Designing a minibinder for a bacterial DUF5615 protein

The target is a bacterial DUF5615 domain-containing protein, or possibly one domain of it.

Target sequence: MNILDENVLESQRQLLMKWGVSIHQIGQDVGRKGMDDEEIIPFLLTLRQPTFFTQDSDFFKRSLCHSRYGLIHLDVDEMEAATFIRRLLRHREFDTYAKRMGVVIRASHMGLSVWRLHVEQEEHFAWKD

Its site combines a largely nonpolar helical patch with neighboring loops. The 63-residue binder meets it with two helices and the loop between them.

Starting binder: QERVYTREEVEALLKEFVEFYEFLEERGFIVFFPEDFEDIYEVLEFMEYIAERYEYLKKLLEQ

Structure prediction before any mutation:
Amino acid sequence: MNILDENVLESQRQLLMKWGVSIHQIGQDVGRKGMDDEEIIPFLLTLRQPTFFTQDSDFFKRSLCHSRYGLIHLDVDEMEAATFIRRLLRHREFDTYAKRMGVVIRASHMGLSVWRLHVEQEEHFAWKD
Amino acid sequence: QERVYTREEVEALLKEFVEFYEFLEERGFIVFFPEDFEDIYEVLEFMEYIAERYEYLKKLLEQ
Repeated sequence: MNILDENVLESQRQLLMKWGVSIHQIGQDVGRKGMDDEEIIPFLLTLRQPTFFTQDSDFFKRSLCHSRYGLIHLDVDEMEAATFIRRLLRHREFDTYAKRMGVVIRASHMGLSVWRLHVEQEEHFAWKD
Repeated sequence: QERVYTREEVEALLKEFVEFYEFLEERGFIVFFPEDFEDIYEVLEFMEYIAERYEYLKKLLEQ
């Protein structure tokens, strides 16, 4: 499941829906309004293969890696969120739900910075291949 | 490897799964059953995952 943080802009949610990307937004489609960080992680554990997309940099931490979810910090403008979600979902290294389990990713214009479960070194990927 | 489930096991898993979703709804969660399962065994495995962690997840999601 692709999960959008509550504060991802409605314009971005609408773009993803228009592009046929399967998404569920916290407080609208799943979860509840006003969930804090302490509730979001346990809530993700109730879902099947969730990829959580947020613009909150507090989710880009190696200590948050867990085999049951993937966390994606979108370090881009709020009007670019949908574009970068789509770019990540099309990236060869991360184009399936299973490939995103156990990762914590920061996505920016420069590429991807990645923590993997049980891997001590941060990995870096370009947007192309 | 797919495991074989008895009718009684399926009924117990379904009951516990419904109880967990009722727990979530009581706390104001909007619940959504995943639609990306490839077969019934994936559904049963997911229900088993939830059942094994039911008390742990409830404790984490209690305020």

The target's patch includes P42, F43, L45 and T46, flanked by L47 and R48 and by a loop running through Q28 to R32. Below, residues belong to the binder unless marked as the target's. Structures and outcomes alike are computed, so each result reflects a prediction rather than a measurement. Each variant is made from the running best and compared with it.

1. How would binding shift with R to F at position 27, Y to E at 49 and I to V at 50? R27 grazes target R32, Y49 hydrogen-bonds to the target's L45 backbone and rests against its R68, and I50 touches target T46. Result: It would likely weaken. No reliable bound arrangement emerges, so no single edit can be blamed.

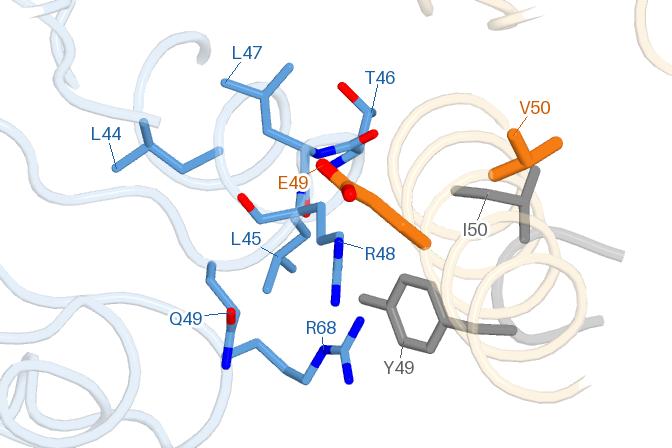
Y to E at 49 and I to V at 50, overlaid on the earlier pose near target L45, T46 and R68, with old side chains gray, new ones orange and target residues blue. These views use one predicted model apiece and draw its polar contacts as dashes; the text goes by what most predictions agree on, which may be fewer bonds.

2. Would F to Y at position 29 and I to K at 30 hurt the binder's grip? F29 lies against target G31, R32, M35 and F43. I30 touches target Q28, D29 and V30 and shares a backbone hydrogen bond with target G31. Result: No, the predicted grip improves, and both edits carry forward. Y29 keeps the same partners, while K30 now hydrogen-bonds to the target's Q28 backbone. That bond may help, though neither edit is tested alone.

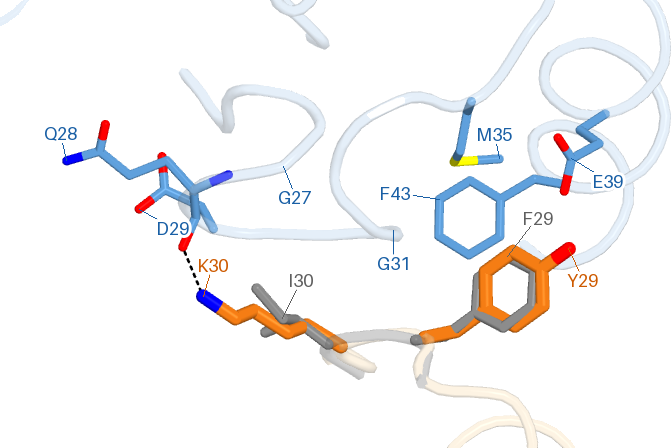
F to Y at 29 and I to K at 30, with target Q28, G31, M35 and F43.

3. Up, down or flat: how does P to Y at position 34 affect binding? This loop proline sits against target R48. Result: Down, in the prediction. Y34 touches target M1 instead, and D36 loses its salt bridge and backbone hydrogen bond to target R48. Proline restricts the backbone, so it may help shape this loop.

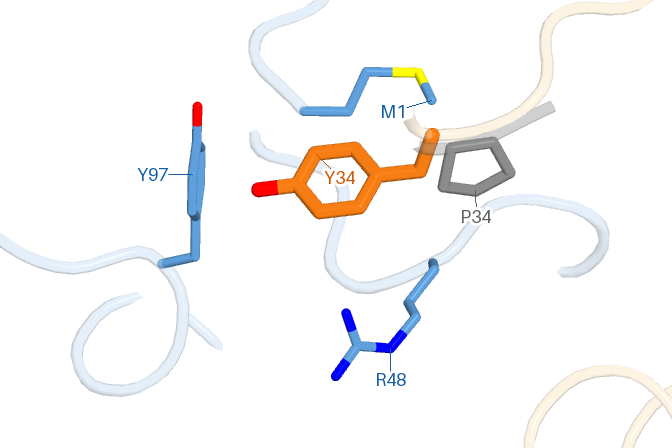
P to Y at 34, with target M1, R48 and Y97.

4. What is the verdict on R to N at position 53? R53, in the second helix, has no lasting target contact. Result: Beneficial, as modelled, and the edit is kept. N53 has no lasting contact either. E42 gains packing against target R48, but the contacts offer no direct explanation.

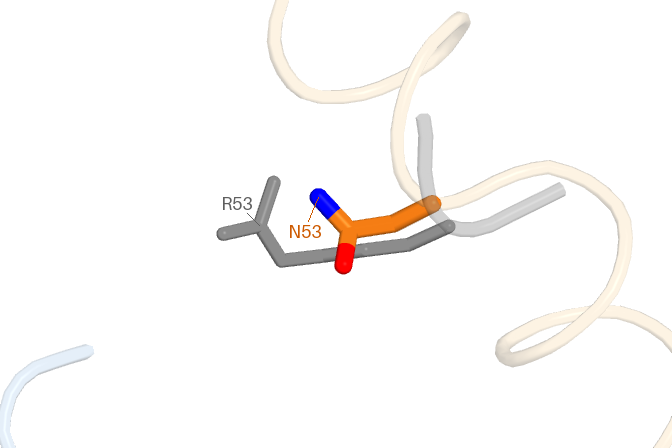
R to N at 53, with no target residue close enough to draw.

5. Is P to Y at position 34 with Y to E at 49 harmful or helpful? P34 touches target M1 and R48, and Y49 meets target L45 and R68. Result: Very harmful, the prediction suggests. The binder cannot be placed with confidence. Altering the loop while removing a ring from the second helix may disturb both regions.

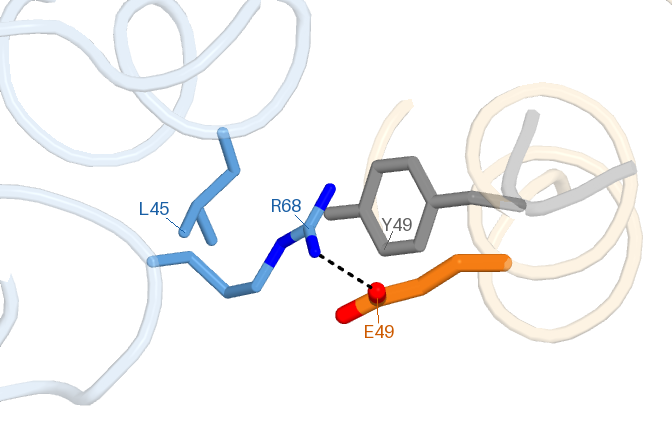
Y to E at 49, with target L45 and R68.

6. How would binding shift with G to S at position 28 and K to R at 30? G28 brushes target G31 and R32, while K30 lies along target Q28 to G31. Result: It would likely weaken. S28 adds no contact, and R30 lacks the bond to target Q28, although R27 gains a backbone hydrogen bond to target R32. Losing glycine's flexibility or accommodating arginine's broad tip could be responsible.

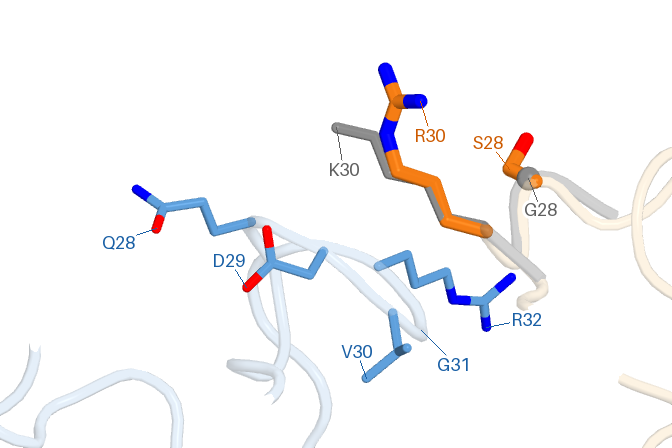
G to S at 28 and K to R at 30, beside target Q28 to R32.

7. Would K to N at position 30 and F to W at 46 hurt the grip? K30 hydrogen-bonds to target Q28 and G31, and F46, in the second helix, leans on target L47 and R48. Result: Yes, predicted binding weakens greatly. No dependable pose is found. Tryptophan may be too bulky here, but its effect cannot be separated from asparagine's.

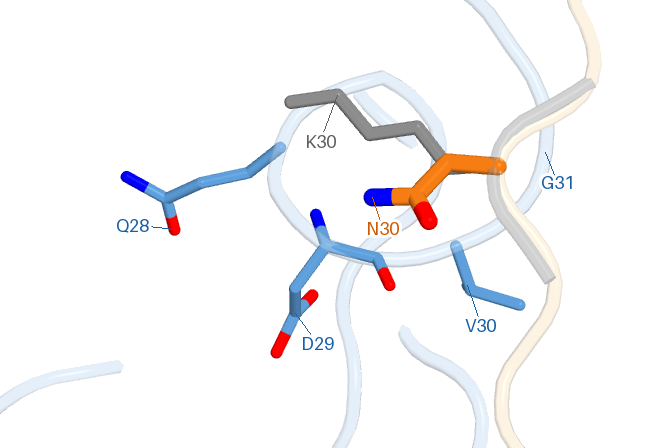
K to N at 30, beside target Q28 to G31.

8. Up, down or flat: what follows from K to I at position 30 and P to Y at 34? K30 runs along target Q28 to G31, and P34 touches target M1 and R48. Result: Down, as computed. I30 loses the bond to target Q28, Y34 finds no steady partner, and D36 loses its salt bridge to target R48. New hydrogen bonds from R27 and Y29 apparently do not compensate. Variant 3 makes the tyrosine the likelier cause.

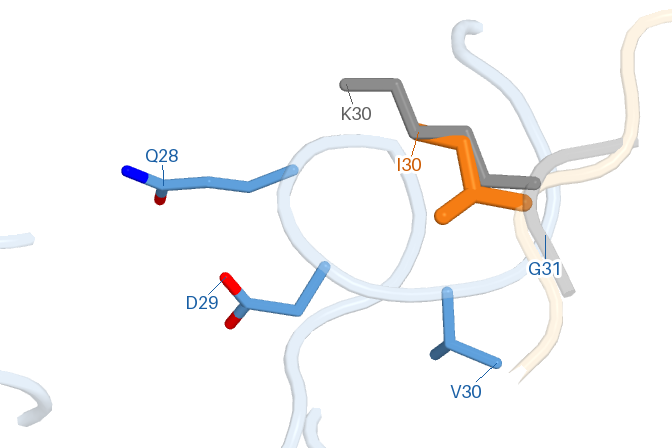
K to I at 30, beside target Q28 to G31.

9. What is the verdict on F to E at position 37, F to V at 46 and L to F at 60? F37 touches target R48, F46 touches target L47 and R48, and L60 touches target P42. Result: Strongly detrimental, by prediction. The binder's placement becomes uncertain. Removing aromatic rings beside the target's arginine is a plausible cause, though the larger residue at 60 may contribute.

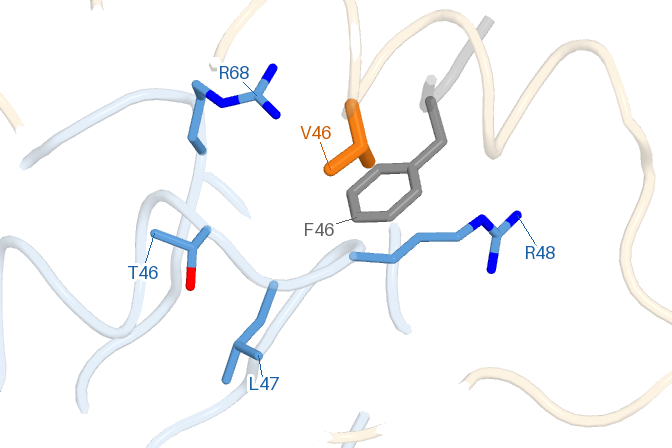
F to V at 46, with target T46, L47, R48 and R68.

10. Is G to S at position 28 with D to E at 36 harmful or helpful? G28 skims target G31 and R32. D36 forms a salt bridge and backbone hydrogen bond with target R48 and touches target Y97. Result: Very harmful, as modelled. E36 hydrogen-bonds to target Y97 but lets go of target R48, against which E42 also stops packing. The longer acid may fit poorly, although S28, also present in variant 6, could share the blame.

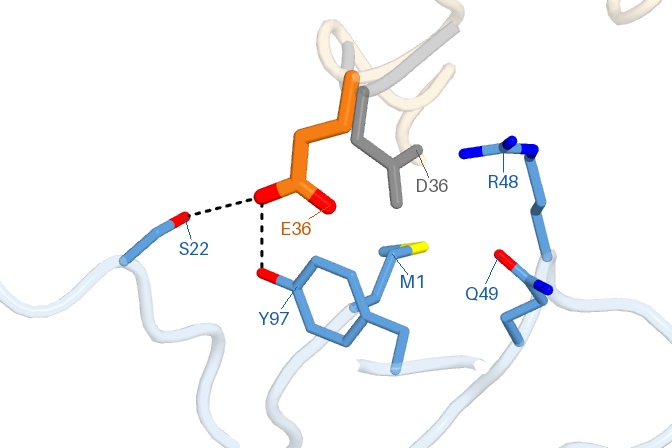
D to E at 36, with target S22, R48 and Y97.

11. How would binding shift with A to E at position 12 and F to P at 32? A12, in the first helix, has no stable contact, while F32 touches target M1 and H24. Result: It would probably strengthen, and both edits are kept. E12 finds no partner, while P32 retains the old contacts and adds target V30. V31 now meets target F43, and R27 and Y29 hydrogen-bond to target R32 and E39, respectively. Proline may steady the loop, though it is not tested alone.

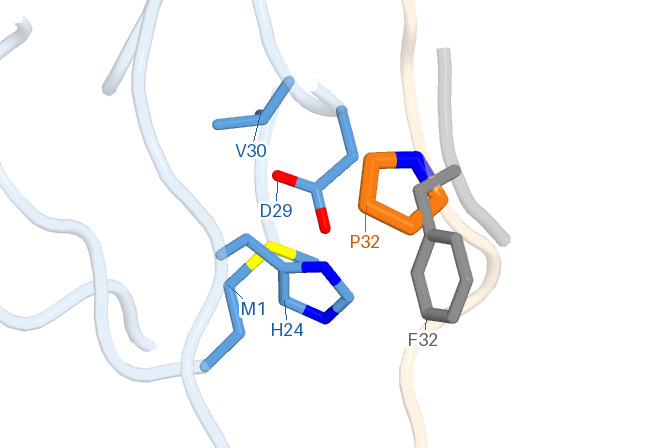
F to P at 32, with target M1, H24 and V30.

12. Would R to Y at position 27, V to Y at 31 and Y to A at 56 hurt the grip? R27's backbone bonds to target R32, V31 touches target F43, and Y56 has no regular partner. Result: No, predicted binding holds about steady, and the edits are not kept. Y31 reaches target F43, T46 and L47 and hydrogen-bonds to the target's T46 backbone. Y29 loses its bond to target E39, perhaps offsetting that gain.

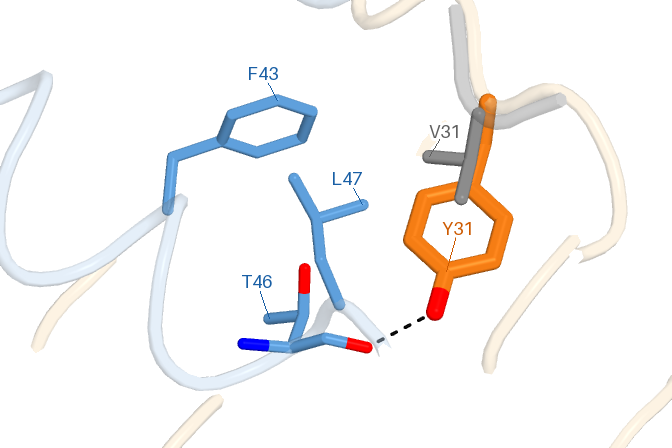
V to Y at 31, with target F43, T46 and L47.

13. Up, down or flat: how does R to Y at position 27 alone affect binding? R27, in the first helix, bonds through its backbone to target R32. Result: About flat, as predicted, so the running best stands. Y27 keeps the bond, presumably because it needs no particular side chain.

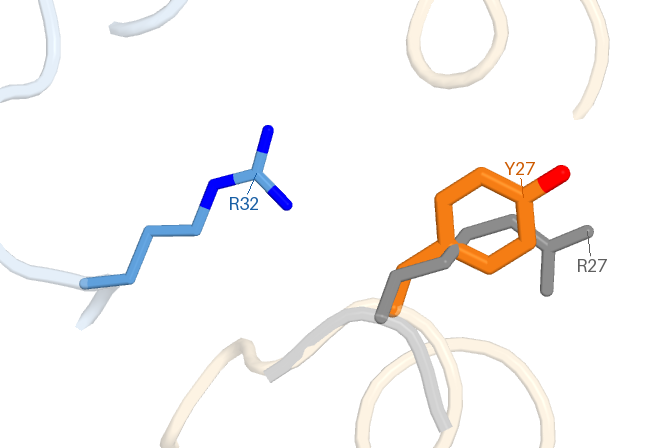
R to Y at 27, with target R32.

14. What is the verdict on Y to K at position 21, K to I at 30 and V to Y at 31? Y21 has no lasting contact, K30 lines target Q28 to G31, and V31 touches target F43. Result: Beneficial, by prediction, and all three edits carry forward. K21 has no steady partner, I30 trades the hydrogen bond to target Q28 for packing, and Y31 repeats its contacts from variant 12. F46 gains target T46, while R27 and Y29 lose their hydrogen bonds. Tyrosine's ring and hydroxyl seem suited to the patch, but variant 12 brings no gain with it, so credit belongs to the combination.

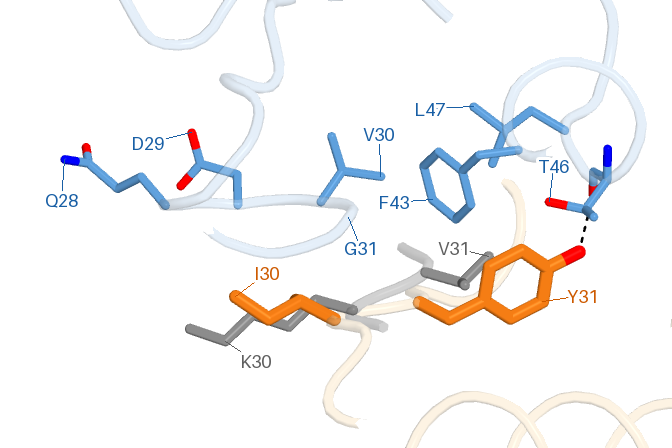
K to I at 30 and V to Y at 31, with target Q28 to G31, F43, T46 and L47.

15. Is P to Y at position 34 harmful or helpful in this running best? P34 now only grazes target R48. Result: Very harmful, as computed. Y34 makes no stable contact, and the binder shifts on the target. This suggests proline matters more for loop shape than for what it touches.

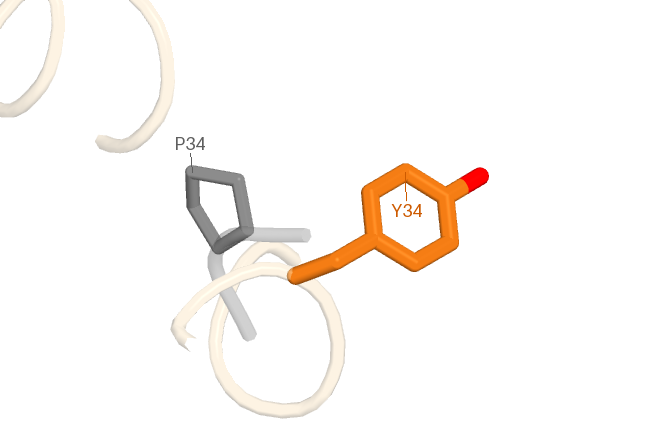
P to Y at 34, with the old binder overlaid on the new pose and no target residue close enough to draw.

16. How would binding shift now with P to Y at position 34 and Y to E at 49? P34 brushes target R48, while Y49 bonds to the target's L45 backbone and touches its R68. Result: It would likely weaken. Y34 meets target M1, L47 and R48, hydrogen-bonding to that arginine's backbone, and E49 forms a salt bridge with target R68. These gains apparently fail to repay the loss of proline, of Y49's bond and of packing on target L45, T46 and Y97.

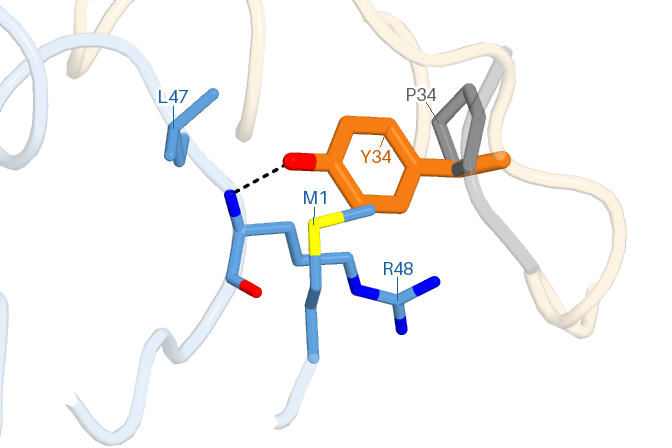
P to Y at 34, with target M1, L47 and R48.

17. Would R to K at position 7 with P to Y at 34 hurt the grip? R7, in the first helix, has no steady partner, and P34 skims target R48. Result: Yes, binding is expected to weaken. Neither new residue holds a target contact. The missing proline is again the likelier cause.

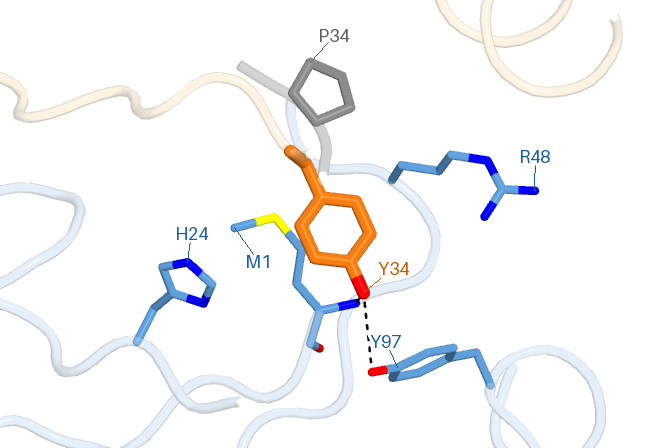
P to Y at 34, with target M1, H24, R48 and Y97.

18. Up, down or flat: what follows from F to Y at position 20 and D to F at 36? F20 rests on target T46, while D36 now hydrogen-bonds to target S22 and touches target Y97. Result: Down, in the prediction. Y20 keeps its contact, but F36 holds none, although E35 picks up a bond to target S22. Together with variant 10, this hints that position 36 prefers a short polar side chain.

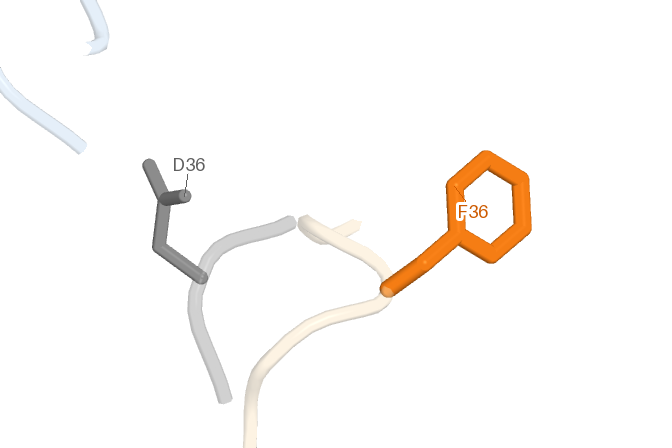
D to F at 36, with the old binder overlaid on the new pose and no target residue close enough to draw.

19. What is the verdict on I to V at position 50 and Y to K at 54? Both lie in the second helix, where I50 touches target T46 and Y54 has no lasting contact. Result: Roughly neutral, as modelled, and the edits are not kept. The shorter V50 only brushes target T46, and K54 finds no partner. Other side chains around that threonine may cover the loss.

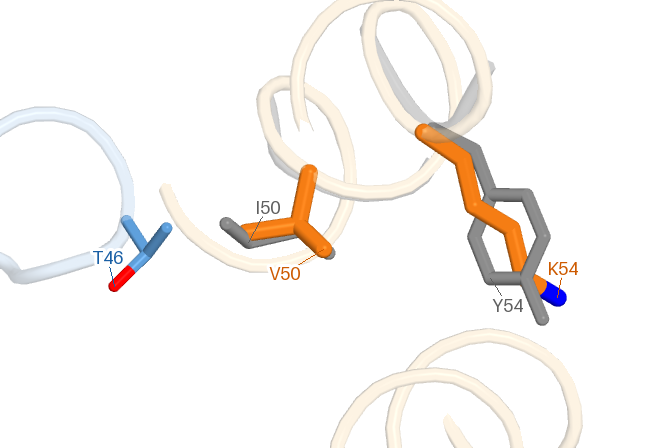
I to V at 50 and Y to K at 54, with target T46.

The overall best is variant 14, predicted to bind far better than the start, with a confidently modelled interface. It carries E12, K21, Y29, Y31, P32 and N53, with position 30 back to isoleucine.

Final binder: QERVYTREEVEELLKEFVEFKEFLEERGYIYPFPEDFEDIYEVLEFMEYIAENYEYLKKLLEQ

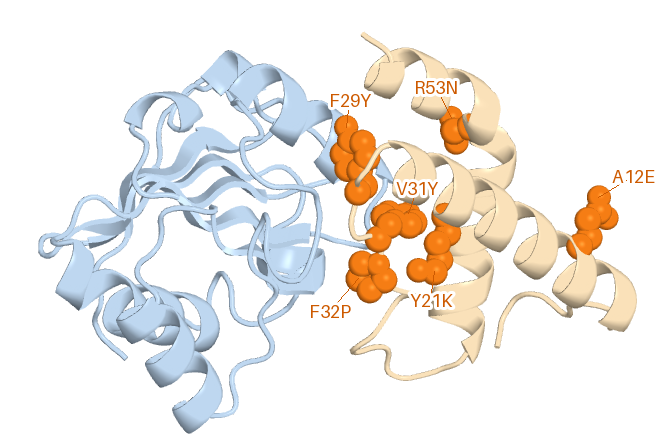
The final complex, with the target pale blue, the binder pale orange and side chains that differ from the start as orange spheres.

The predictions favor a binder loop that follows the target's Q28 to R32 stretch and reaches its helical patch. That means an aromatic ring at 29 against target M35 and F43, isoleucine or lysine at 30 with a backbone bond to target G31, and, in the best combination, tyrosine at 31 across target F43, T46 and L47. Proline is favored at 34 and possibly at 32, as is a short acid at 36 near target S22 and Y97.

On the helices, the favored design sets nonpolar F20, I50, L57 and L61 against the patch, with valine tolerated at 50. It meets target R48 with acidic E42 and aromatic F46, and uses Y49 to span target L45 and R68.

The predictions argue most clearly against tyrosine at 34, even when it adds contacts. Less certainly, because these edits never come alone, they discourage serine at 28, arginine or asparagine at 30, larger residues at 36, resizing F46, and glutamate at 37 or 49.